# Designing a nanobody against a Ner DNA-binding domain

The target is a Ner winged helix-turn-helix DNA-binding domain-containing protein from Alphaproteobacteria: MARTADMVPAEIRFRLNSKGLTFADVDRAYGLKDGTARKAARQPHIDGELAIAEMLSCSPRELWPSRFGVGGKRLKPQPVKNYTDPPRLSHRQKQRAA

The starting binder is a 125-residue nanobody: QVQLVESGGGSVQAGGSLRLSCAASGTDGSIYIMGWFRQAPGKEREGVAALVTPSGRTYYADSVKGRFTVSLDNAKNTVYLQMNSLKPEDTALYYCAAGDFISGLYLTPSNFKYWGQGTQVTVSA

Predicted complex (target, then binder):
Amino acid sequence: MARTADMVPAEIRFRLNSKGLTFADVDRAYGLKDGTARKAARQPHIDGELAIAEMLSCSPRELWPSRFGVGGKRLKPQPVKNYTDPPRLSHRQKQRAA
Amino acid sequence: QVQLVESGGGSVQAGGSLRLSCAASGTDGSIYIMGWFRQAPGKEREGVAALVTPSGRTYYADSVKGRFTVSLDNAKNTVYLQMNSLKPEDTALYYCAAGDFISGLYLTPSNFKYWGQGTQVTVSA
């Protein structure tokens, strides 16, 4: 089945959990910085995308079609809408909210 | 402590088949990749097949593609190597290996932390 919309982070977590994995397990298995897989599920992050996709037996395009364009190439730069929670400078100065 | 025990080795004529088993014990859920390696006398250990345990995705050396199949039975904590159409060149000591880390170099021995003692496979012409 082909996806036309990105898989939401809750479903990604659910599918990982069904394999006995958490986002932290993905980080550990691939030597990623803590929080990387969870971040990749929510917004563009290439290393986390590749790790999640491997663990779920998918390609990254199958999970996040919005991050890819013509010919299946990953978009550079990513559309601003793919960063649903990234306030620019104020986010960096006030990283207190979840 | 993770321990790996291979079995199923033996002698067979060219064109024959063997199935190797590797029983794993002492795991704590941090094993993410399992593989089979082999070493002929006077040669370096080389990767044969690997399986990413949570996804089931498999990787093979070019020399064995289409002839060998790696699989995992999670209920028994046992990985298998089905070897078909065996050739004299497949003669080697076969090792089971497990890793707690995935680097993208799926058939490189240094990426595997735990090793079995090996089981001999001998293929006669």

The site includes the target's helical residues K19, D25, R28, A29, Y30, L50, E54 and M55, and its loop residues L21, G31 and S57. At the start, the binder's CDR1 loop lies against target A29 and M55, CDR2 meets the area around target L21, E54 and S57, and CDR3 runs along target A29 to G31.

All structures and binding changes here are computed predictions, not experimental observations. Each step mutates the reference, meaning the best design so far. Numbering is sequential along each chain, with no antibody scheme, and residues belong to the binder unless marked as the target's.

## Step 1

Does the variant with P54→K, S55→G, F101→P and I102→V gain or lose affinity? It is predicted to lose a great deal.

In the reference, P54 and S55 rest against target M55, while F101 and I102 cover target Y30. Both patches change at once, and the variant cannot be placed reliably, so no single mutation can be blamed.

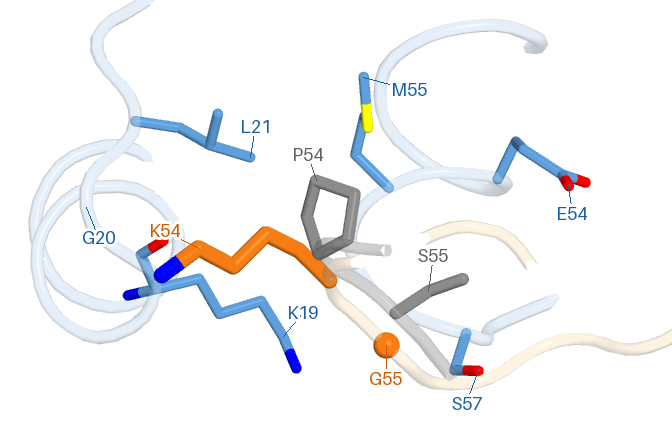
P54→K and S55→G overlaid on the reference pose near target K19, L21 and M55, with old side chains gray, new ones orange and target residues blue. Here and below, any dashes link polar atoms that lie close in one sampled model; only those that persist from model to model count as bonds in the text.

## Step 2

Is D100→W bad news for binding? Yes, the prediction is much worse.

D100 only grazes target A29, and the tryptophan variant has no dependable binding position. So faint a contact does not explain the loss, though a bulky ring might disturb the shape of CDR3.

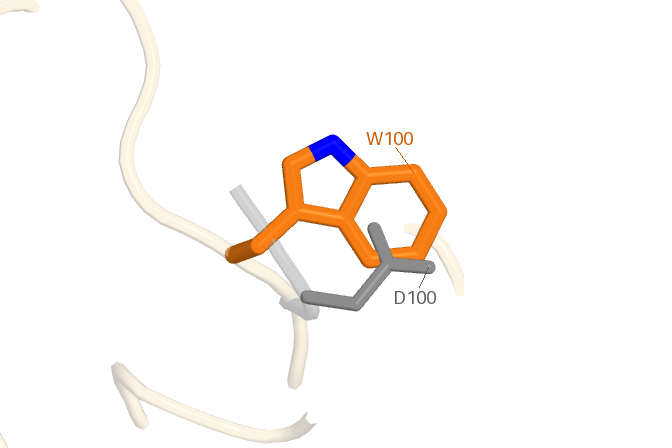
D100→W overlaid on the reference pose, with no target residue near enough to draw.

## Step 3

How does Y32→D fare against the target? It fares far worse in the prediction.

Y32 lies against target A29 and M55, and with aspartate no clear binding arrangement emerges. A short, charged side chain is probably a poor substitute for a ring on this nonpolar patch.

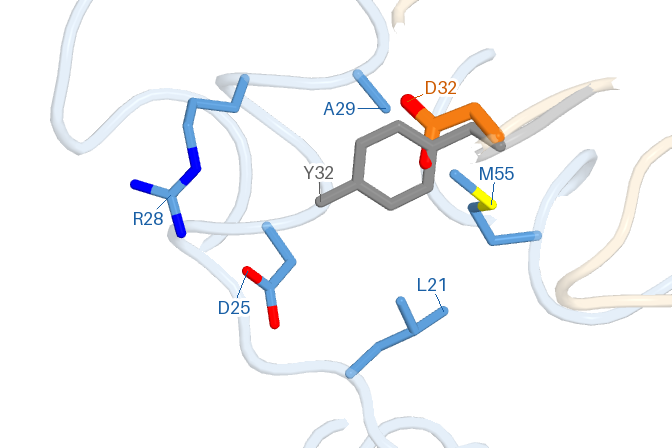
Y32→D overlaid on the reference pose near target D25, A29 and M55.

## Step 4

Do V52→I, P54→A, G99→S and F101→T raise or lower affinity? They lower predicted affinity sharply.

P54 contacts target L21 and M55, and F101 contacts target Y30 and G31, whereas V52 and G99 have little or no contact. Shrinking the first two may cost nonpolar packing, but the variant's placement is too uncertain to tell.

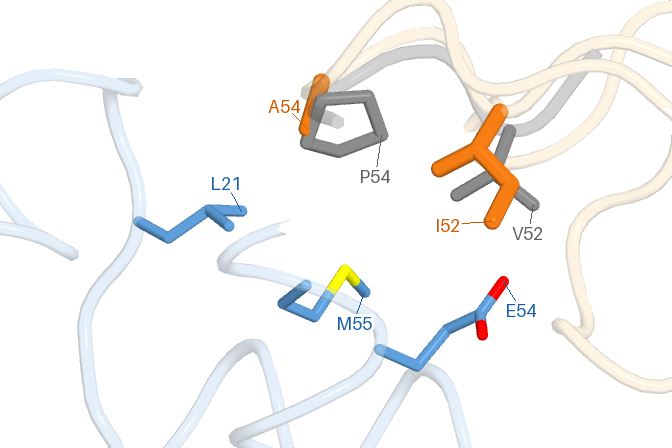
P54→A and V52→I overlaid on the reference pose near target L21, E54 and M55.

## Step 5

Is R57→I bad news for the binder? No, it is good news for predicted binding, and the variant becomes the reference.

Isoleucine gives up arginine's salt bridge to target E54 but still rests against target E54 and S57. Y106 gains packing and a hydrogen bond with target E54, and S55 gains a backbone hydrogen bond to target S57, while P54 loses its own to target K19. The new arrangement appears to be worth more than the salt bridge.

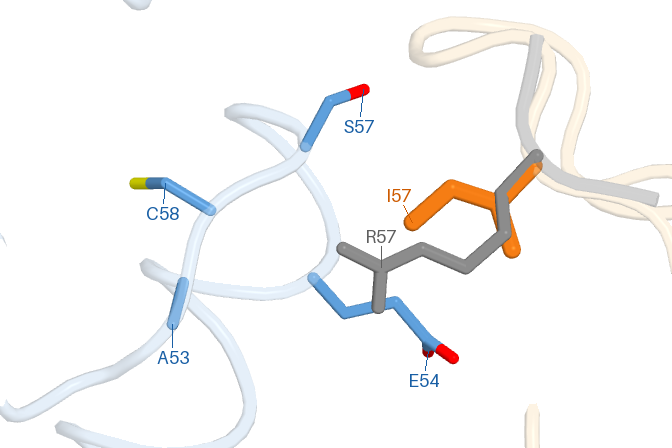
R57→I beside target E54 and S57.

## Step 6

How does the variant with V52→I and Y106→K compare with the reference? It is predicted to fare better, and both mutations carry forward.

I52 touches target E54, as valine does. K106 replaces tyrosine's hydrogen bond and packing with a salt bridge to that same glutamate. Restoring a positive partner for the acid plausibly helps, though neither mutation is tested alone.

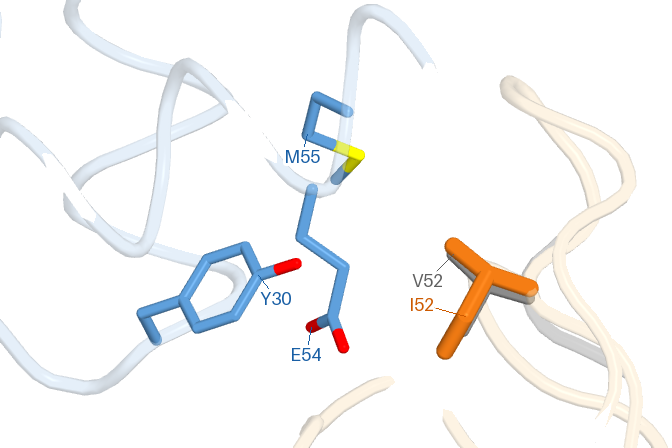
V52→I near target Y30, E54 and M55.

## Step 7

Does the P54→K variant gain or lose affinity? It loses predicted affinity.

Proline contacts target L21 and M55, but lysine keeps only the leucine contact. Y32 also parts from target M55, so poorer coverage of the methionine may be the cost in this setting.

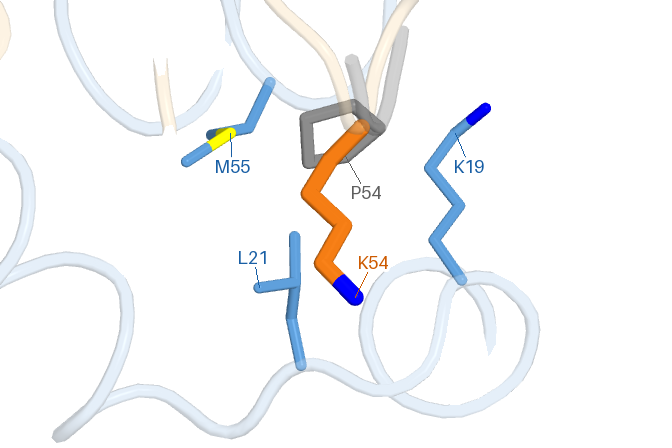
P54→K near target K19, L21 and M55.

## Step 8

Is pairing Y32→F with P54→K bad news? Yes, computed binding is weaker.

F32 retains the ring's contacts with target A29 and M55 and trades target L21 for R28. K54 again lacks proline's contact with target M55, and phenylalanine apparently does not make up for the change.

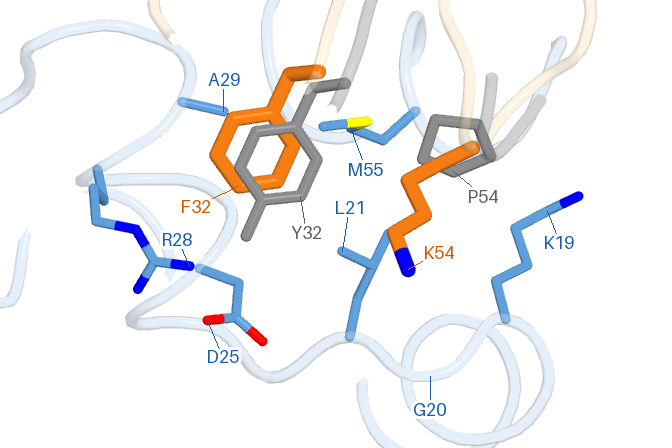
Y32→F and P54→K near target L21, R28, A29 and M55.

## Step 9

How does the binder fare with P54→D, Y59→F, D100→T and F101→Y? Its predicted binding is far worse.

Phenylalanine lacks the hydroxyl through which Y59 bonds to target E54, and aspartate puts a charge where P54 meets nonpolar target L21 and M55. Either could hurt, as could the CDR3 changes near target A29 and Y30, but there is no trustworthy structure to settle it.

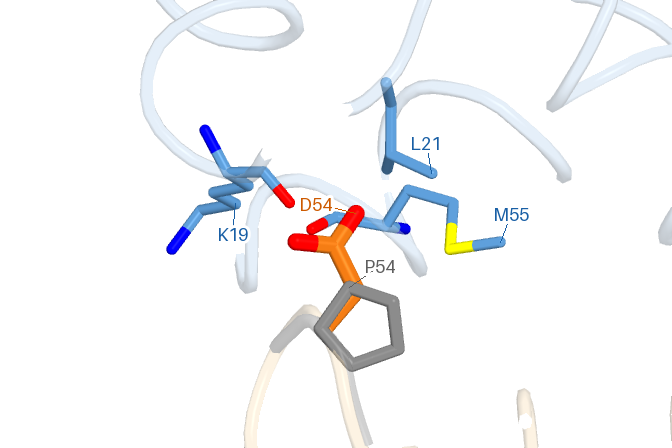
P54→D overlaid on the reference pose near target K19, L21 and M55.

## Step 10

Is affinity gained or lost with P54→K and F112→Y? The model predicts a loss.

Neither ring at position 112 keeps in contact with the target. As in step 7, positions 32 and 54 lose target M55, and here S55 also loses its hydrogen bond to the backbone of target E54. The resemblance suggests that lysine is responsible.

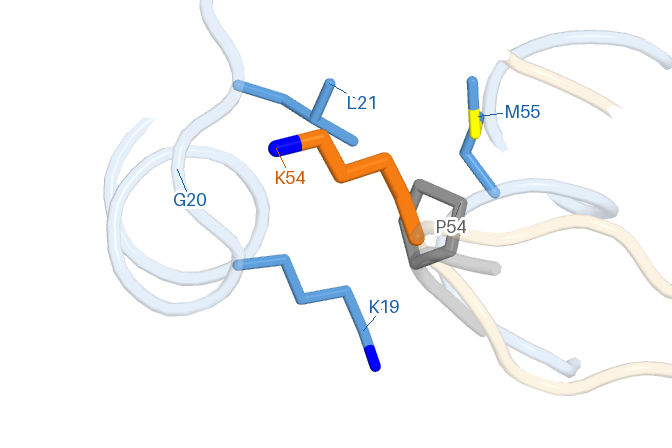
P54→K beside target K19, G20, L21 and M55.

## Step 11

Are Y32→N and I57→H bad news for binding? Yes, predicted binding falls steeply.

Y32 spans target L21, A29 and M55, while I57 leans on target E54 and S57. The new contacts cannot be established. Losing the ring echoes step 3, although histidine may contribute.

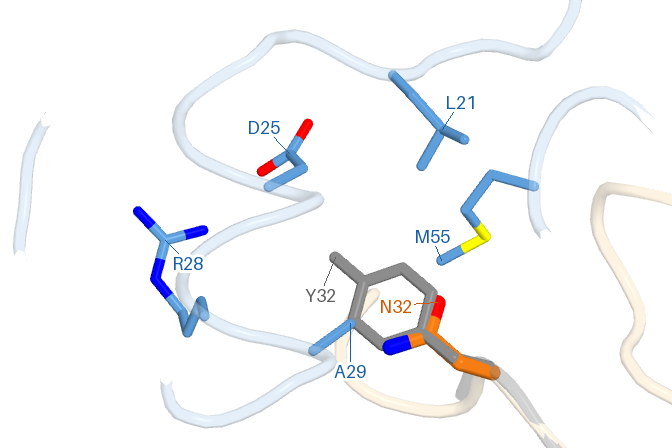
Y32→N overlaid on the reference pose near target L21, A29 and M55.

## Step 12

How do Y32→F, P54→V, I57→V and Y59→W fare together? They are predicted to fare much worse.

The first three alter side chains that sit against target L21, M55 and their neighbors, and the fourth removes the hydroxyl that bonds to target E54. The model finds no convincing fit, leaving the cause unresolved.

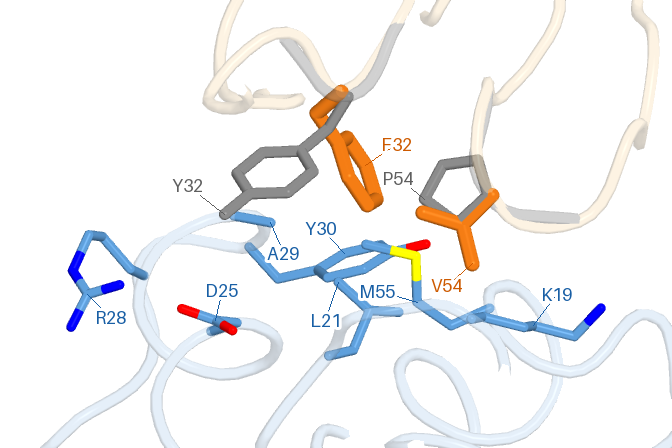
Y32→F and P54→V overlaid on the reference pose near target L21, A29 and M55.

## Step 13

Does the binder gain or lose affinity with Y32→F, P54→G, F101→T and L105→R? It shows a large predicted loss.

G54 only brushes target K19 and M55, giving up proline's packing, and I57 loses target S57. T101 exchanges contact with target Y30 for a hydrogen bond to the backbone of target A29. F32 still meets target A29 and M55, and R105 makes no lasting contact. The lost packing probably outweighs the new bond and I102's added contact with target A29.

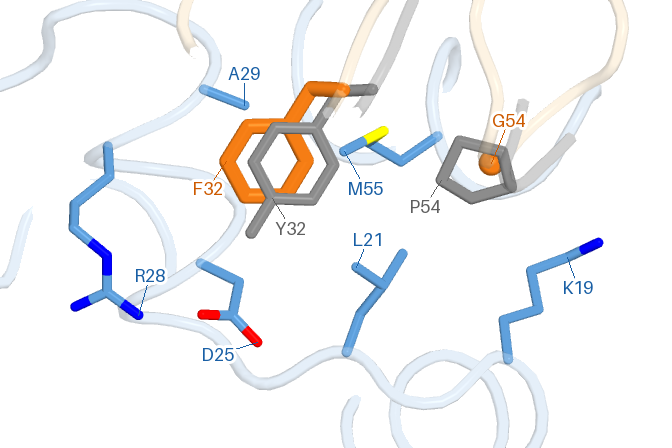
Y32→F and P54→G near target K19, D25, A29 and M55.

## Step 14

Is I102→W bad news? Yes, modelled binding is far weaker.

I102 forms a backbone-to-backbone hydrogen bond with target A29 and sets its side chain against target Y30. The variant has no well-defined docking position. Tryptophan may be too large to let the two backbones meet.

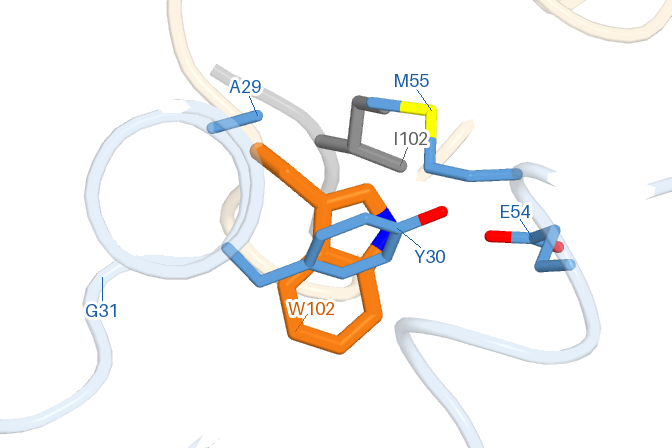
I102→W overlaid on the reference pose near target A29, Y30 and M55.

## Step 15

How does the variant with I52→M, P54→L, S55→P and Y59→H fare? Far worse, according to the prediction.

In the reference, these CDR2 residues contact target L21, E54 and M55, with S55 and Y59 both hydrogen-bonding to the glutamate. Proline cannot donate serine's bond and may bend the loop, but the variant's contacts remain uncertain.

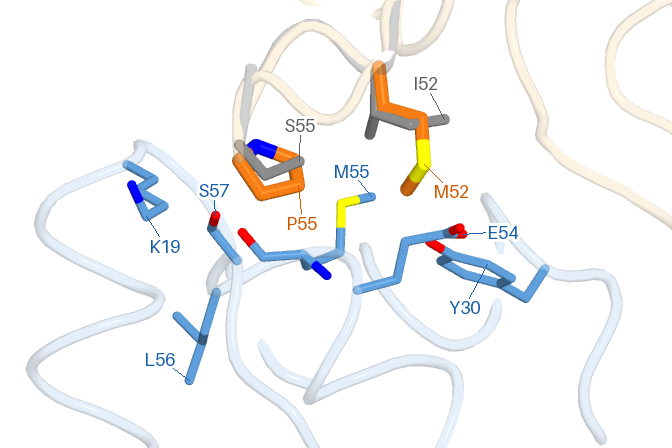
S55→P and I52→M overlaid on the reference pose near target E54, M55 and S57.

## Step 16

Do P54→K, I57→N, D100→E and F101→I bring a gain or a loss of affinity? They bring a predicted gain, and all four enter the reference.

Where I57 offers only packing, N57 hydrogen-bonds to target S57 and the backbone of target E54. E100 stays peripheral, and I101 only skims target Y30, where F101 lies closely. K54 keeps target L21, but positions 32 and 54 lose target M55, and S55 loses its bond to target E54.

Asparagine's bonds may outweigh these losses, though its effect is not isolated. Lysine is unfavorable alone in step 7, so it may simply be carried along.

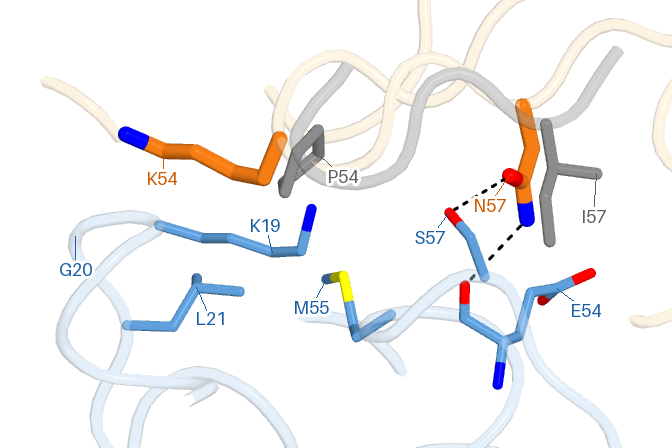
P54→K and I57→N near target L21, E54, M55 and S57.

## Step 17

Are G29→S, Y32→F, G104→R and T108→I bad news for binding? No, the prediction improves, and this variant becomes the reference.

Y32 rests only on target A29, whereas F32 also reaches target R28 and M55. S29 and R104 add faint contacts with target R28 and L50, respectively, and position 108 still has no stable contact. The ring's wider coverage is a plausible explanation, but the gain belongs to the set.

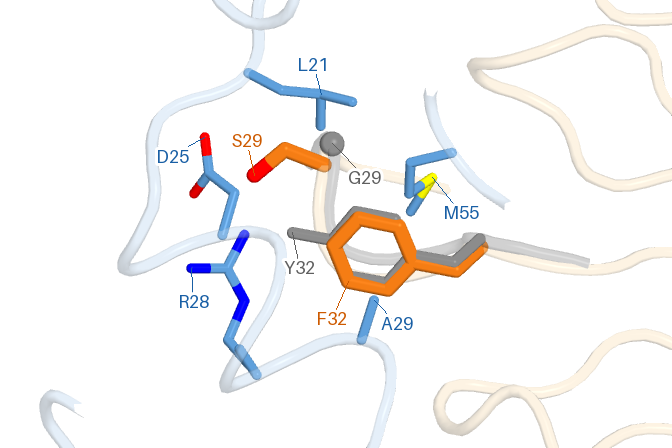
Y32→F and G29→S near target R28, A29 and M55.

## Step 18

Does affinity rise or fall with F32→L and I102→V? It is predicted to fall a long way.

Both replacements are nonpolar but smaller, and the complex can no longer be modelled with confidence. Leucine may fail to span target R28, A29 and M55 as F32 does, and valine may cover less of target Y30.

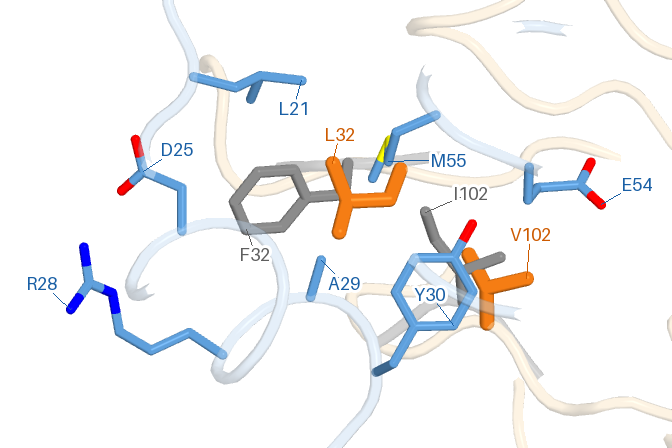
I102→V and F32→L overlaid on the reference pose near target A29, Y30 and M55.

## Step 19

How does the binder fare with S30→G, I101→T, K106→R and P109→V? It fares worse in the model.

R106 preserves the salt bridge to target E54, position 101 remains marginal, and positions 30 and 109 have no persistent contact. I52 gains contact with target M55 while F32 loses it. That exchange may be unfavorable, but the contacts do not single out a mutation.

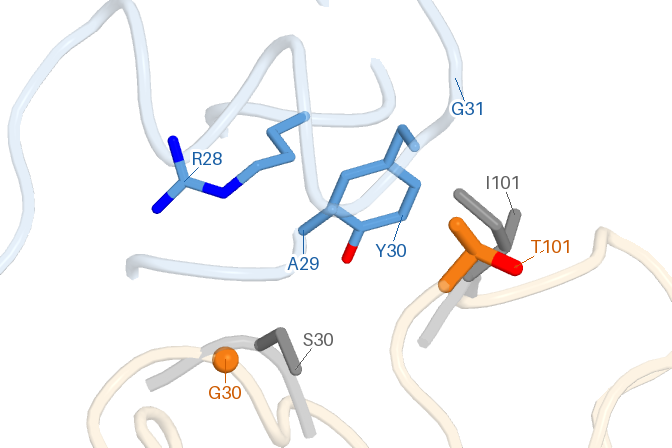
I101→T and S30→G near target R28, A29, Y30 and G31.

## What the predictions favor

The best design comes from step 17 and is predicted to bind far better than the start, with a confidently modelled interface. It carries G29→S, Y32→F, V52→I, P54→K, R57→N (by way of isoleucine), D100→E, F101→I, G104→R, Y106→K and T108→I.

Its sequence is: QVQLVESGGGSVQAGGSLRLSCAASGTDSSIFIMGWFRQAPGKEREGVAALITKSGNTYYADSVKGRFTVSLDNAKNTVYLQMNSLKPEDTALYYCAAGEIISRLKLIPSNFKYWGQGTQVTVSA

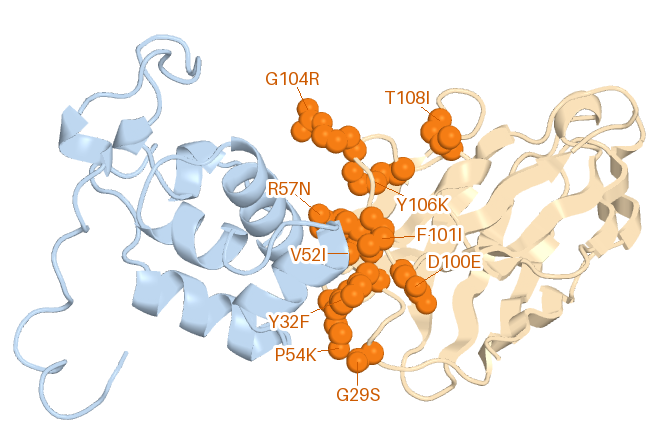
The final complex, with the target pale blue, the binder pale orange and side chains that differ from the start as orange spheres.

The predictions favor surrounding target E54 with complementary partners: a positive charge from K106, a hydroxyl from Y59 and nonpolar packing from I52. Position 57 needs no charge, and in the best design its asparagine bonds to the backbone of target E54 and to target S57.

They also favor an aromatic ring at position 32, over target A29 and M55, and isoleucine at 102, lying against target Y30 while its backbone pairs with target A29. S55 adds contact with target M55. At position 54, proline beats lysine in the direct comparison, although lysine is tolerated in the final combination, where it touches target L21.

The clearest things to avoid are aspartate at 32 and tryptophan at 100 or 102, each of which causes a large predicted loss alone. Other nonaromatic residues at 32, valine at 102 and replacements of S55 or Y59 also deserve caution, though they appear only alongside other mutations.